Side-chain substitutions in a minibinder against a Stutzerimonas stutzeri DUF2591 protein

A tyrosine on a strand, offering both an aromatic ring and a hydroxyl group, marked the site studied on the DUF2591 domain-containing protein of Stutzerimonas stutzeri. The binder was a helical design of 86 residues. All structures and binding changes described here were computed predictions, not measurements.

Target sequence: MTLVEVKTTELIGPALDWAVAKAEGYDEGWLLRQMNNPNPATRAIPAYSTDWSQGGPLIEQYRMHICPIVYDGIGMTQCWIDSCDNRFIDSTPLIAAMRCLVVAKLGDTVQIPSELIQ

Starting binder sequence: SAESVRSLRELAGSVLNALPDIEVGLRLFAGVLRDVREGRTGPAVLAEHVRAILEALAKAEGMDQEQRERLRRKAQRLLERVRREQ

Predicted structure:
């Protein structure tokens, strides 16, 4: 399994969710086994940025700022954590919040399995 | 297709958070979100958005070159997929 260094600001989807799991202390070996598990009924693929039941508790745990904003009539969400200067904007609060979490815990770059990078 | 629409939304959001000029990123993202909200998601519309993203990436000053190139490649692959849907 090859790891690639990626800027946190470009993380999305499975790559972002992998980074969140790493930030939350999950073992890389365990995560790799989930990714390589052929049985969809038993594999536990991180989905923090799309599943409120996974990402919502983290928003609460880290007491994230969730700020609705409007640009040109379009609603978006800006998120940040007080301990970090970075703010992220997205159409959903989960994506913005999970990016904030990764930057706060892992910094500006992160190692991601290459198959999660398109 | 629904997958291409999702990919475009994700790409535009990543570009917004990577571009040095936040106003450019907001304009691009809002345009995608507006068309999705209003159901204007045909392949030609999606391709127009991807081309606008590619243009913004090419013009961006002060952007990390590796990040620009990764996003450019992702955008180019999406454009190719959307073109096949036309």

Initially, binder helix 2 lay against target Tyr71, Ile74 and Met76, helix 1 met target Ile12, Phe88, Ile89 and Arg99, and helix 4 reached target Lys7, Thr9 and Glu10. Each mutant was made from, and compared with, the best binder so far, termed the incumbent.

The p.Leu16Phe mutation gave a large predicted loss. Binder Leu16, in helix 1, had rested against target Ile89, whereas the mutant could not be placed reliably on the target. The larger, rigid ring may not have fitted where the aliphatic side chain had.

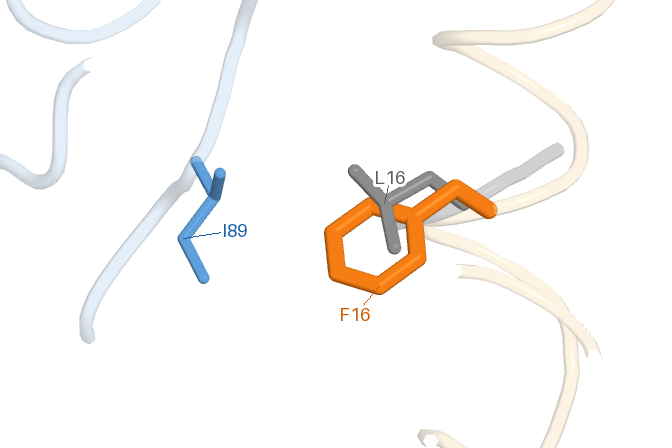
Binder p.Leu16Phe beside target Ile89, with the old side chain in gray, the new one in orange and the target residue in blue. In every panel, a dashed line is a polar contact in that particular model; the discussion ignores those that don't recur across predictions.

The helix 1 mutant p.Arg9Ser with p.Leu16Arg scored far below the incumbent. Binder Arg9 had only grazed target Ser91, while Leu16 had lain against target Ile89. No dependable complex emerged. A charge beside the nonpolar isoleucine was a plausible cause, although the mutations were not separated.

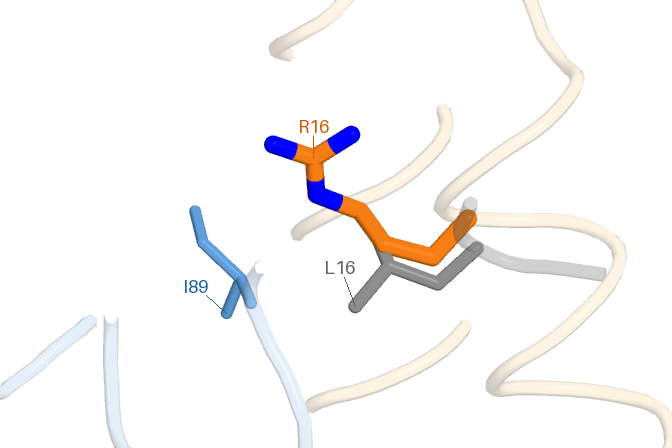
Binder p.Leu16Arg beside target Ile89.

Introducing p.Leu33Phe and p.Arg34Lys in helix 2 made computed binding go down. Binder Leu33 had nestled among target Ile74, Met76 and Ser91. Its neighbour Arg34 had touched Ile74 and held target Asp72 through a salt bridge and a backbone hydrogen bond. The mutant's placement was uncertain, so either the added aromatic bulk or lysine's more limited hydrogen bonding could have been responsible.

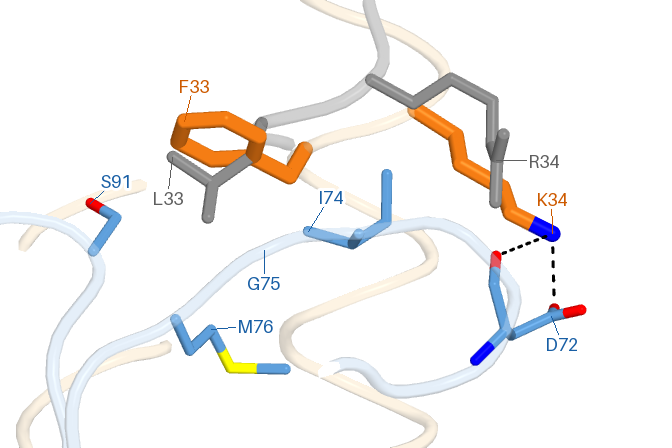
Binder p.Leu33Phe and p.Arg34Lys with target Asp72, Ile74, Met76 and Ser91.

The p.Asn17Ser mutant scored about level with the incumbent and was not retained. In helix 1, binder Asn17 had contacted target Phe88 and hydrogen-bonded to the backbone of target Ile89. Serine gave up that bond but kept Phe88, touched target Thr9 and hydrogen-bonded to target Arg99. Binder Arg37 also bonded to the backbone of target Gly73, and binder Arg70 met target Val6. The new interactions apparently offset the lost one.

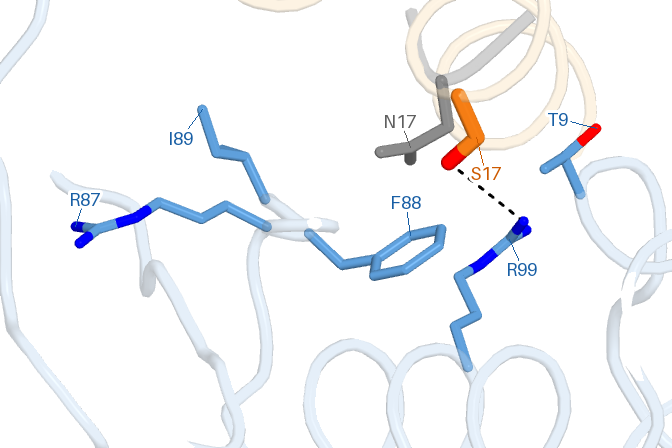
Binder p.Asn17Ser with target Thr9, Phe88, Ile89 and Arg99.

Together, p.Ala18Glu and p.Asp64Gln were predicted to weaken binding greatly. Binder Ala18 in helix 1 had brushed target Thr9, and Asp64 in a binder loop had leaned on target Lys7. With no trustworthy arrangement for the mutant, the cause remained open. Possibilities included a new negative charge near target Glu10 and the removal of one beside the lysine.

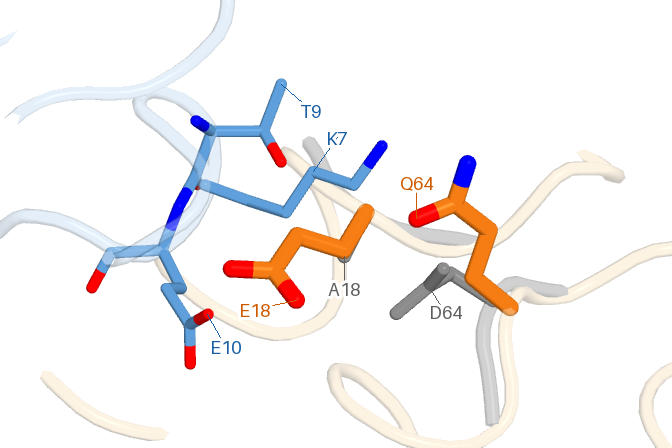
Binder p.Ala18Glu and p.Asp64Gln, laid onto the earlier design's pose, with target Lys7, Thr9 and Glu10.

With p.Glu10Asp, computed binding went up sharply, and this mutant became the incumbent. Binder residue 10, in helix 1, lay against target Ile12 both before and after. The clearer difference was next door, where binder Arg9 formed a salt bridge with target Asp90, although farther away binder Gln67 stopped packing against target Lys7. Shortening the acidic side chain by a methylene group may have left the arginine freer to reach the target.

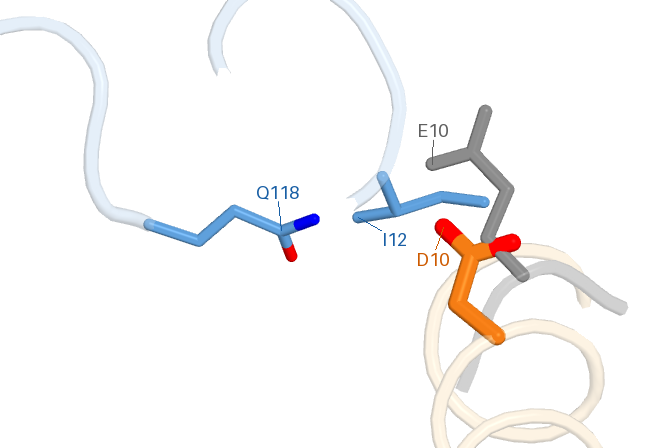
Binder p.Glu10Asp with target Ile12 and Gln118.

The pair p.Ser14Thr and p.Arg72Met produced a large predicted gain, and both were carried forward alongside Asp10. In the preceding incumbent, Ser14 of helix 1 had only skimmed target Thr9, Glu10 and Arg99. Threonine, which keeps the hydroxyl and adds a methyl group, packed against that glutamate and hydrogen-bonded to Arg99. Binder Gln67 gained packing with target Lys7 and Glu10, while binder Asn17 lost it with target Thr9. Binder residue 72, in helix 4, had no persistent target contact in either form. The contacts thus pointed to Thr14, but no mutant isolated its effect.

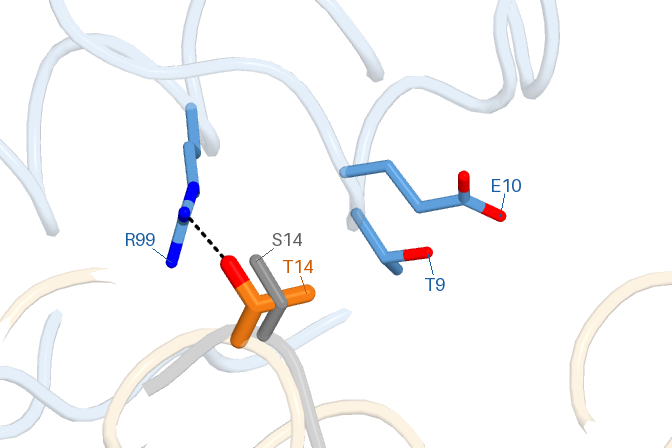
Binder p.Ser14Thr with target Thr9, Glu10 and Arg99.

The helix 2 mutant p.Ala30Val with p.Leu33His was far inferior by the score. Valine preserved alanine's contacts with target Tyr71 and Ile74. Histidine, however, lost leucine's packing against target Ile74 and Met76 and scarcely reached Ser91. Binder Arg9 also let go of target Asp90 and Ser91, as did binder Gln67 of target Lys7. A polar ring probably suited this hydrophobic patch poorly, though the branched valine may have contributed.

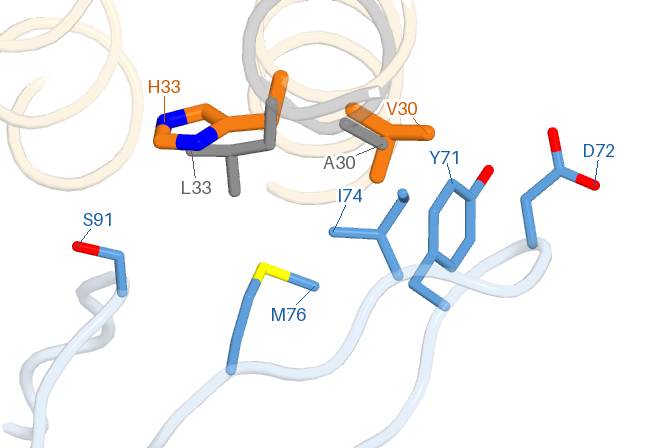
Binder p.Ala30Val and p.Leu33His with target Tyr71, Ile74, Met76 and Ser91.

Combining p.Phe29Trp and p.Arg70Glu sent computed binding steeply down. Binder Phe29 in helix 2 had fitted against target Met76, Asp90 and Ser91, and Arg70 in helix 4 had formed a salt bridge with target Glu10. The mutant had no well-defined binding mode. Crowding by the larger indole, repulsion between the glutamates, or both could have accounted for this.

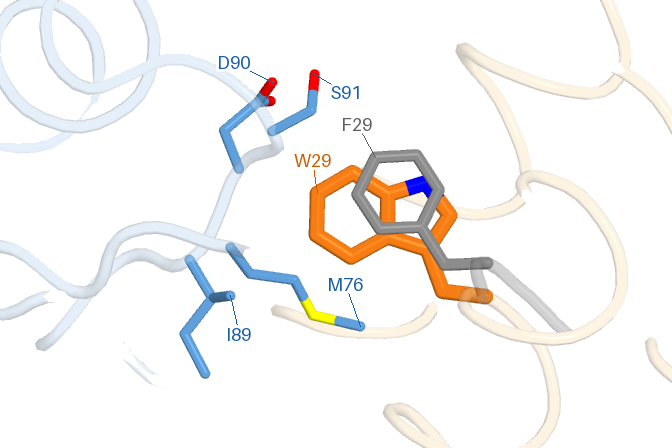
Binder p.Phe29Trp with target Met76, Ile89, Asp90 and Ser91.

In helix 1, p.Arg6Asp with p.Arg9Gln brought a large predicted loss. Binder residue 6 made no lasting target contact before or after. Binder Arg9 had supplied a salt bridge to target Asp90 and a hydrogen bond to Ser91, and glutamine kept neither. New packing of binder Leu26 against target Ile89 did not compensate. The lost charge pair was a likely contributor, possibly compounded by making this end of the helix more negative.

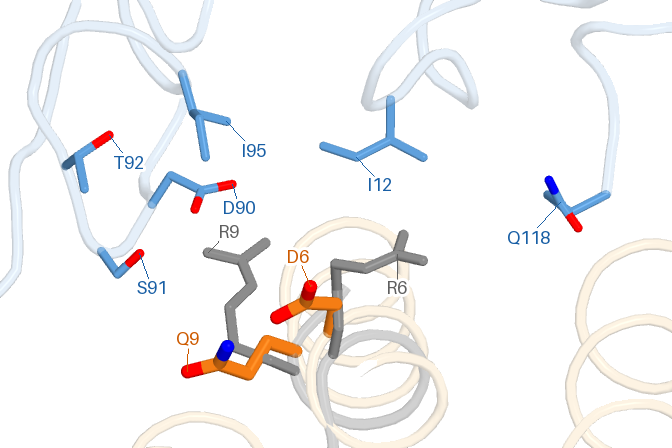
Binder p.Arg9Gln and p.Arg6Asp with target Ile12, Asp90, Ser91 and Thr92.

The p.Asp64Trp mutant scored far below the incumbent. The binder's loop aspartate had by then only a glancing contact with target Lys7, and tryptophan found no stable partner. The binder shifted on the target, and target Glu10 lost both its hydrogen bond from binder Gln67 and its packing with binder Leu71. The bulky residue seemed to act indirectly, by unseating helix 4.

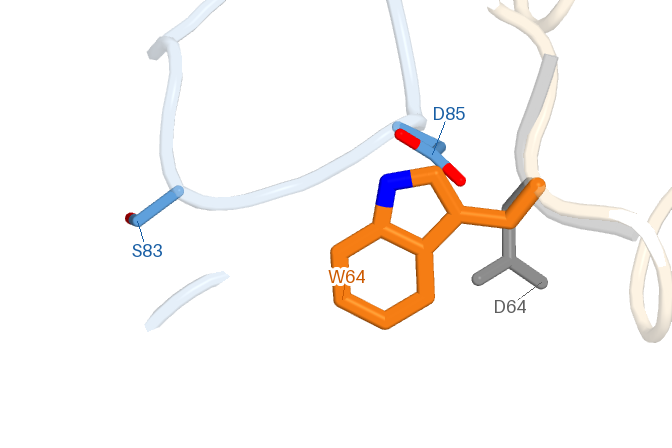
Binder p.Asp64Trp, with the old binder laid onto the new pose, beside target Ser83 and Asp85.

The mutations p.Asn17His and p.Leu71Met were jointly predicted to weaken binding. Histidine kept asparagine's contact with target Phe88 and its bond to the Ile89 backbone, and added packing against Thr9 and Ile89. In helix 4, methionine lay against target Glu10 as leucine had. These local contacts did not explain the decline. Elsewhere, binder Asp64 gained contact with target Lys7, but binder Thr14 lost its bond to target Arg99 and binder Phe29 left target Ser91, which may have mattered more.

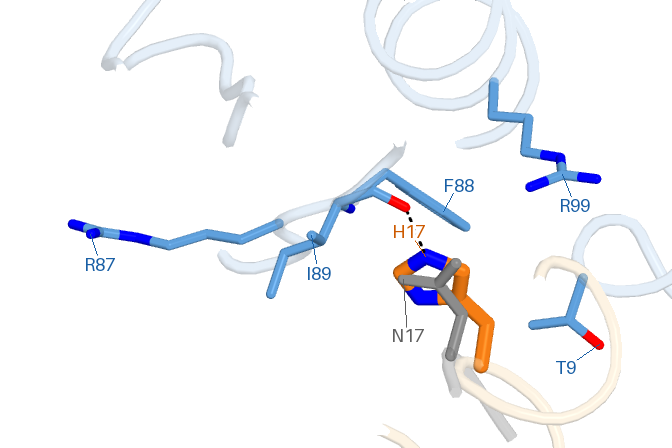
Binder p.Asn17His with target Thr9, Phe88, Ile89 and Arg99.

A mutant carrying p.Phe29Arg and p.Gln67Arg was greatly inferior by the score. The ring of binder Phe29 had sat against target Met76, Asp90 and Ser91. In helix 4, binder Gln67 had lain along target Lys7 and Glu10 and hydrogen-bonded to Thr9 and Glu10. The new complex was too uncertain for contacts to be assigned. Arginine may have been a poor substitute for the ring beside the methionine, even with an aspartate nearby, and at position 67 it may have been repelled by the target lysine.

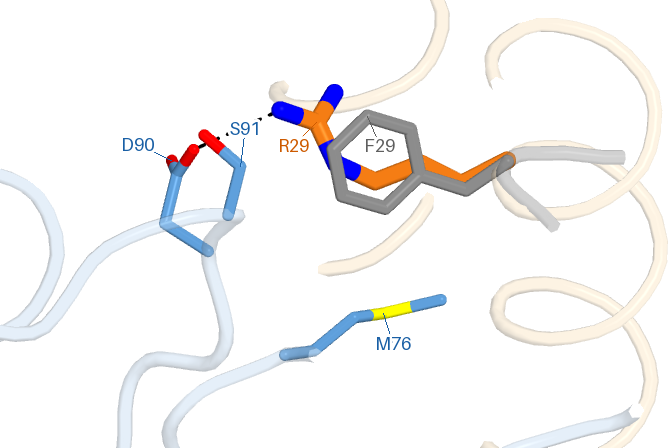
Binder p.Phe29Arg with target Met76, Asp90 and Ser91.

For p.Leu71Lys, the predicted loss was large. Binder Leu71 had packed against target Glu10, whereas lysine hardly reached Thr9 or Glu10 and formed no salt bridge despite its complementary charge. That glutamate also lost its packing with binder Thr14 and its hydrogen bond from binder Gln67. Thr14 released target Arg99 and met Ile12 instead, while binder Asp64 settled against target Lys7. Nonpolar packing at binder position 71 appeared to help hold the surrounding contacts in place.

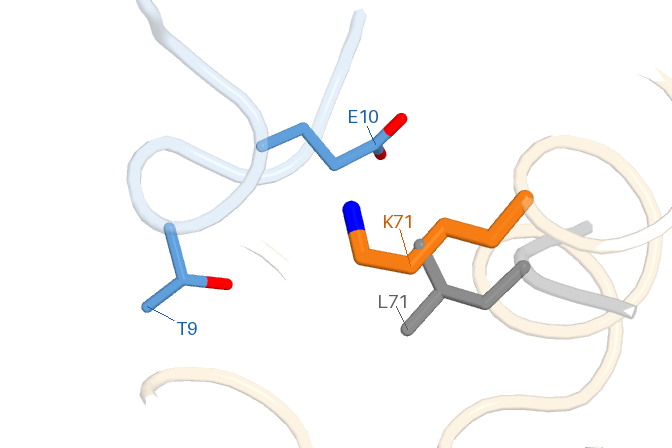
Binder p.Leu71Lys with target Thr9 and Glu10.

With p.Leu16Asn and p.Phe29Asn, computed binding fell a long way. Binder Leu16 had been seated against target Ile89, but the asparagine replacing it only brushed that residue and Met76. Binder Asn29 kept phenylalanine's contact with target Met76 while losing Asp90 and Ser91. Binder Leu26 picked up target Ile89, and the salt bridge from binder Arg9 to target Asp90 disappeared. The small polar amides probably covered this nonpolar surface poorly, although their separate effects were unknown.

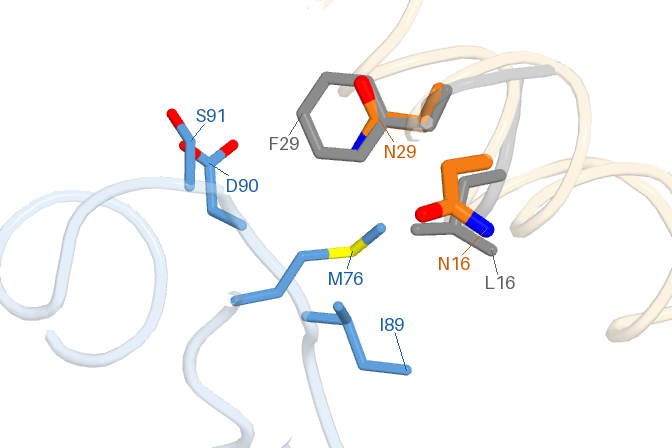
Binder p.Phe29Asn and p.Leu16Asn with target Met76, Ile89, Asp90 and Ser91.

The p.Arg9Lys mutation was predicted to weaken binding. Lysine preserved the positive charge in helix 1, yet lost the salt bridge to target Asp90 and reduced the hydrogen bond with target Ser91 to a faint contact. Charge alone was therefore insufficient. Arginine's longer reach and broad guanidinium group presumably allowed it to engage both residues at once.

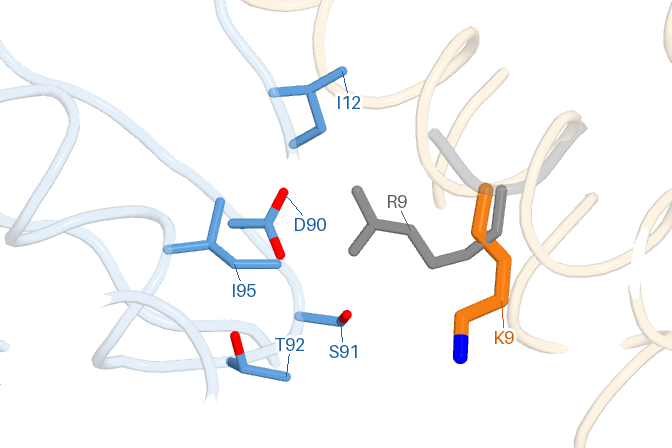
Binder p.Arg9Lys with target Ile12, Asp90, Ser91 and Thr92.

In helix 2, p.Ala30Met scored far below the incumbent. Methionine retained alanine's contacts with target Tyr71 and Ile74 and extended to target Met76. However, binder Leu26 lost Met76, and binder Leu33 lost both Ile74 and Met76. A new hydrogen bond from binder Arg9 to target Thr92 and packing of binder Ile22 against target Ile89 did not make up the difference. The long side chain seemed to gain its contact by displacing the leucines on either side.

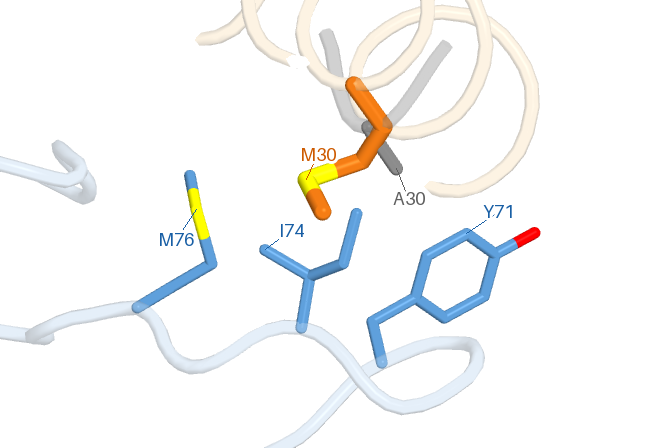
Binder p.Ala30Met with target Tyr71, Ile74 and Met76.

Pairing the reversion p.Asp10Glu with p.Asn17Met in helix 1 resulted in a large predicted loss. Binder residue 10 stayed against target Ile12. Methionine kept asparagine's contact with target Phe88 and added Thr9 and Ile89, but lacked the hydrogen bond to the Ile89 backbone. Binder Arg9 lost its bonds to target Asp90 and Ser91, and binder Leu71 came away from target Glu10. The missing salt bridge agreed with the earlier inference that aspartate at position 10 helped Arg9 engage, though the methionine may have added to the decline.

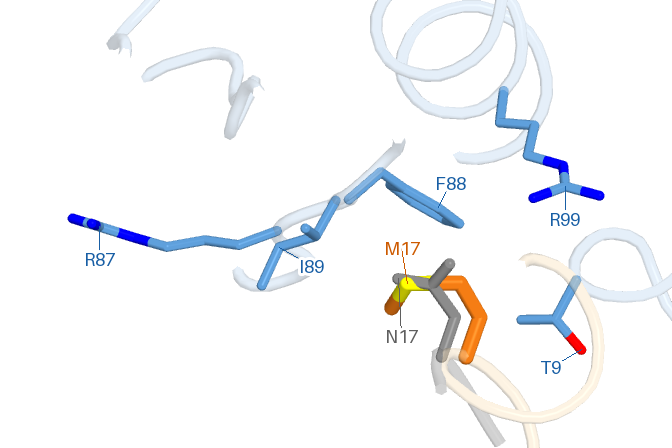
Binder p.Asn17Met with target Thr9, Phe88, Ile89 and Arg99.

The best design overall carried p.Glu10Asp, p.Ser14Thr and p.Arg72Met. It scored far above the starting binder, and its interface was predicted with confidence.

Final binder sequence: SAESVRSLRDLAGTVLNALPDIEVGLRLFAGVLRDVREGRTGPAVLAEHVRAILEALAKAEGMDQEQRERLMRKAQRLLERVRREQ

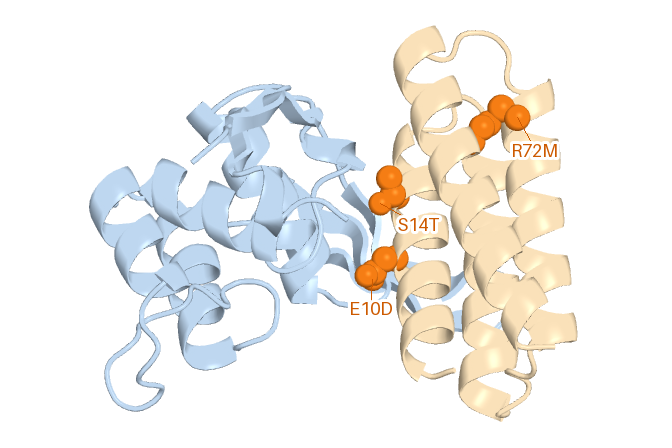
The whole final complex, with the target in pale blue, the binder in pale orange and the side chains that differ from the start as orange spheres.

The predictions favored a closely fitted nonpolar face over target Tyr71, Ile74, Met76 and Ile89, made of leucines at binder positions 16, 26 and 33, phenylalanine at 29 and a small alanine at 30. At its rim, binder Arg34 paired with target Asp72, while binder Glu23 and Arg27, neither of which was varied, met target Tyr71.

In helix 1, the favored residues were arginine at 9 for target Asp90 and Ser91, the shorter acid aspartate at 10, and threonine at 14 for target Glu10 and Arg99, the last tested only alongside binder Met72. Position 17 was best served by a small hydrogen-bonding residue, either asparagine or serine. In helix 4, the preferred arrangement surrounded target Glu10 with a hydrogen-bonding Gln67, a positive Arg70 and a nonpolar Leu71.

Single mutations argued against added bulk at binder positions 16, 30 and 64, and against lysine at 9 or 71. Paired mutations suggested, less directly, avoiding polar or charged residues at 16, 29 and 33, bulkier aromatic residues at 29 and 33, and an acid at 70. Extra contacts from a larger side chain brought no predicted benefit when neighbouring residues lost theirs.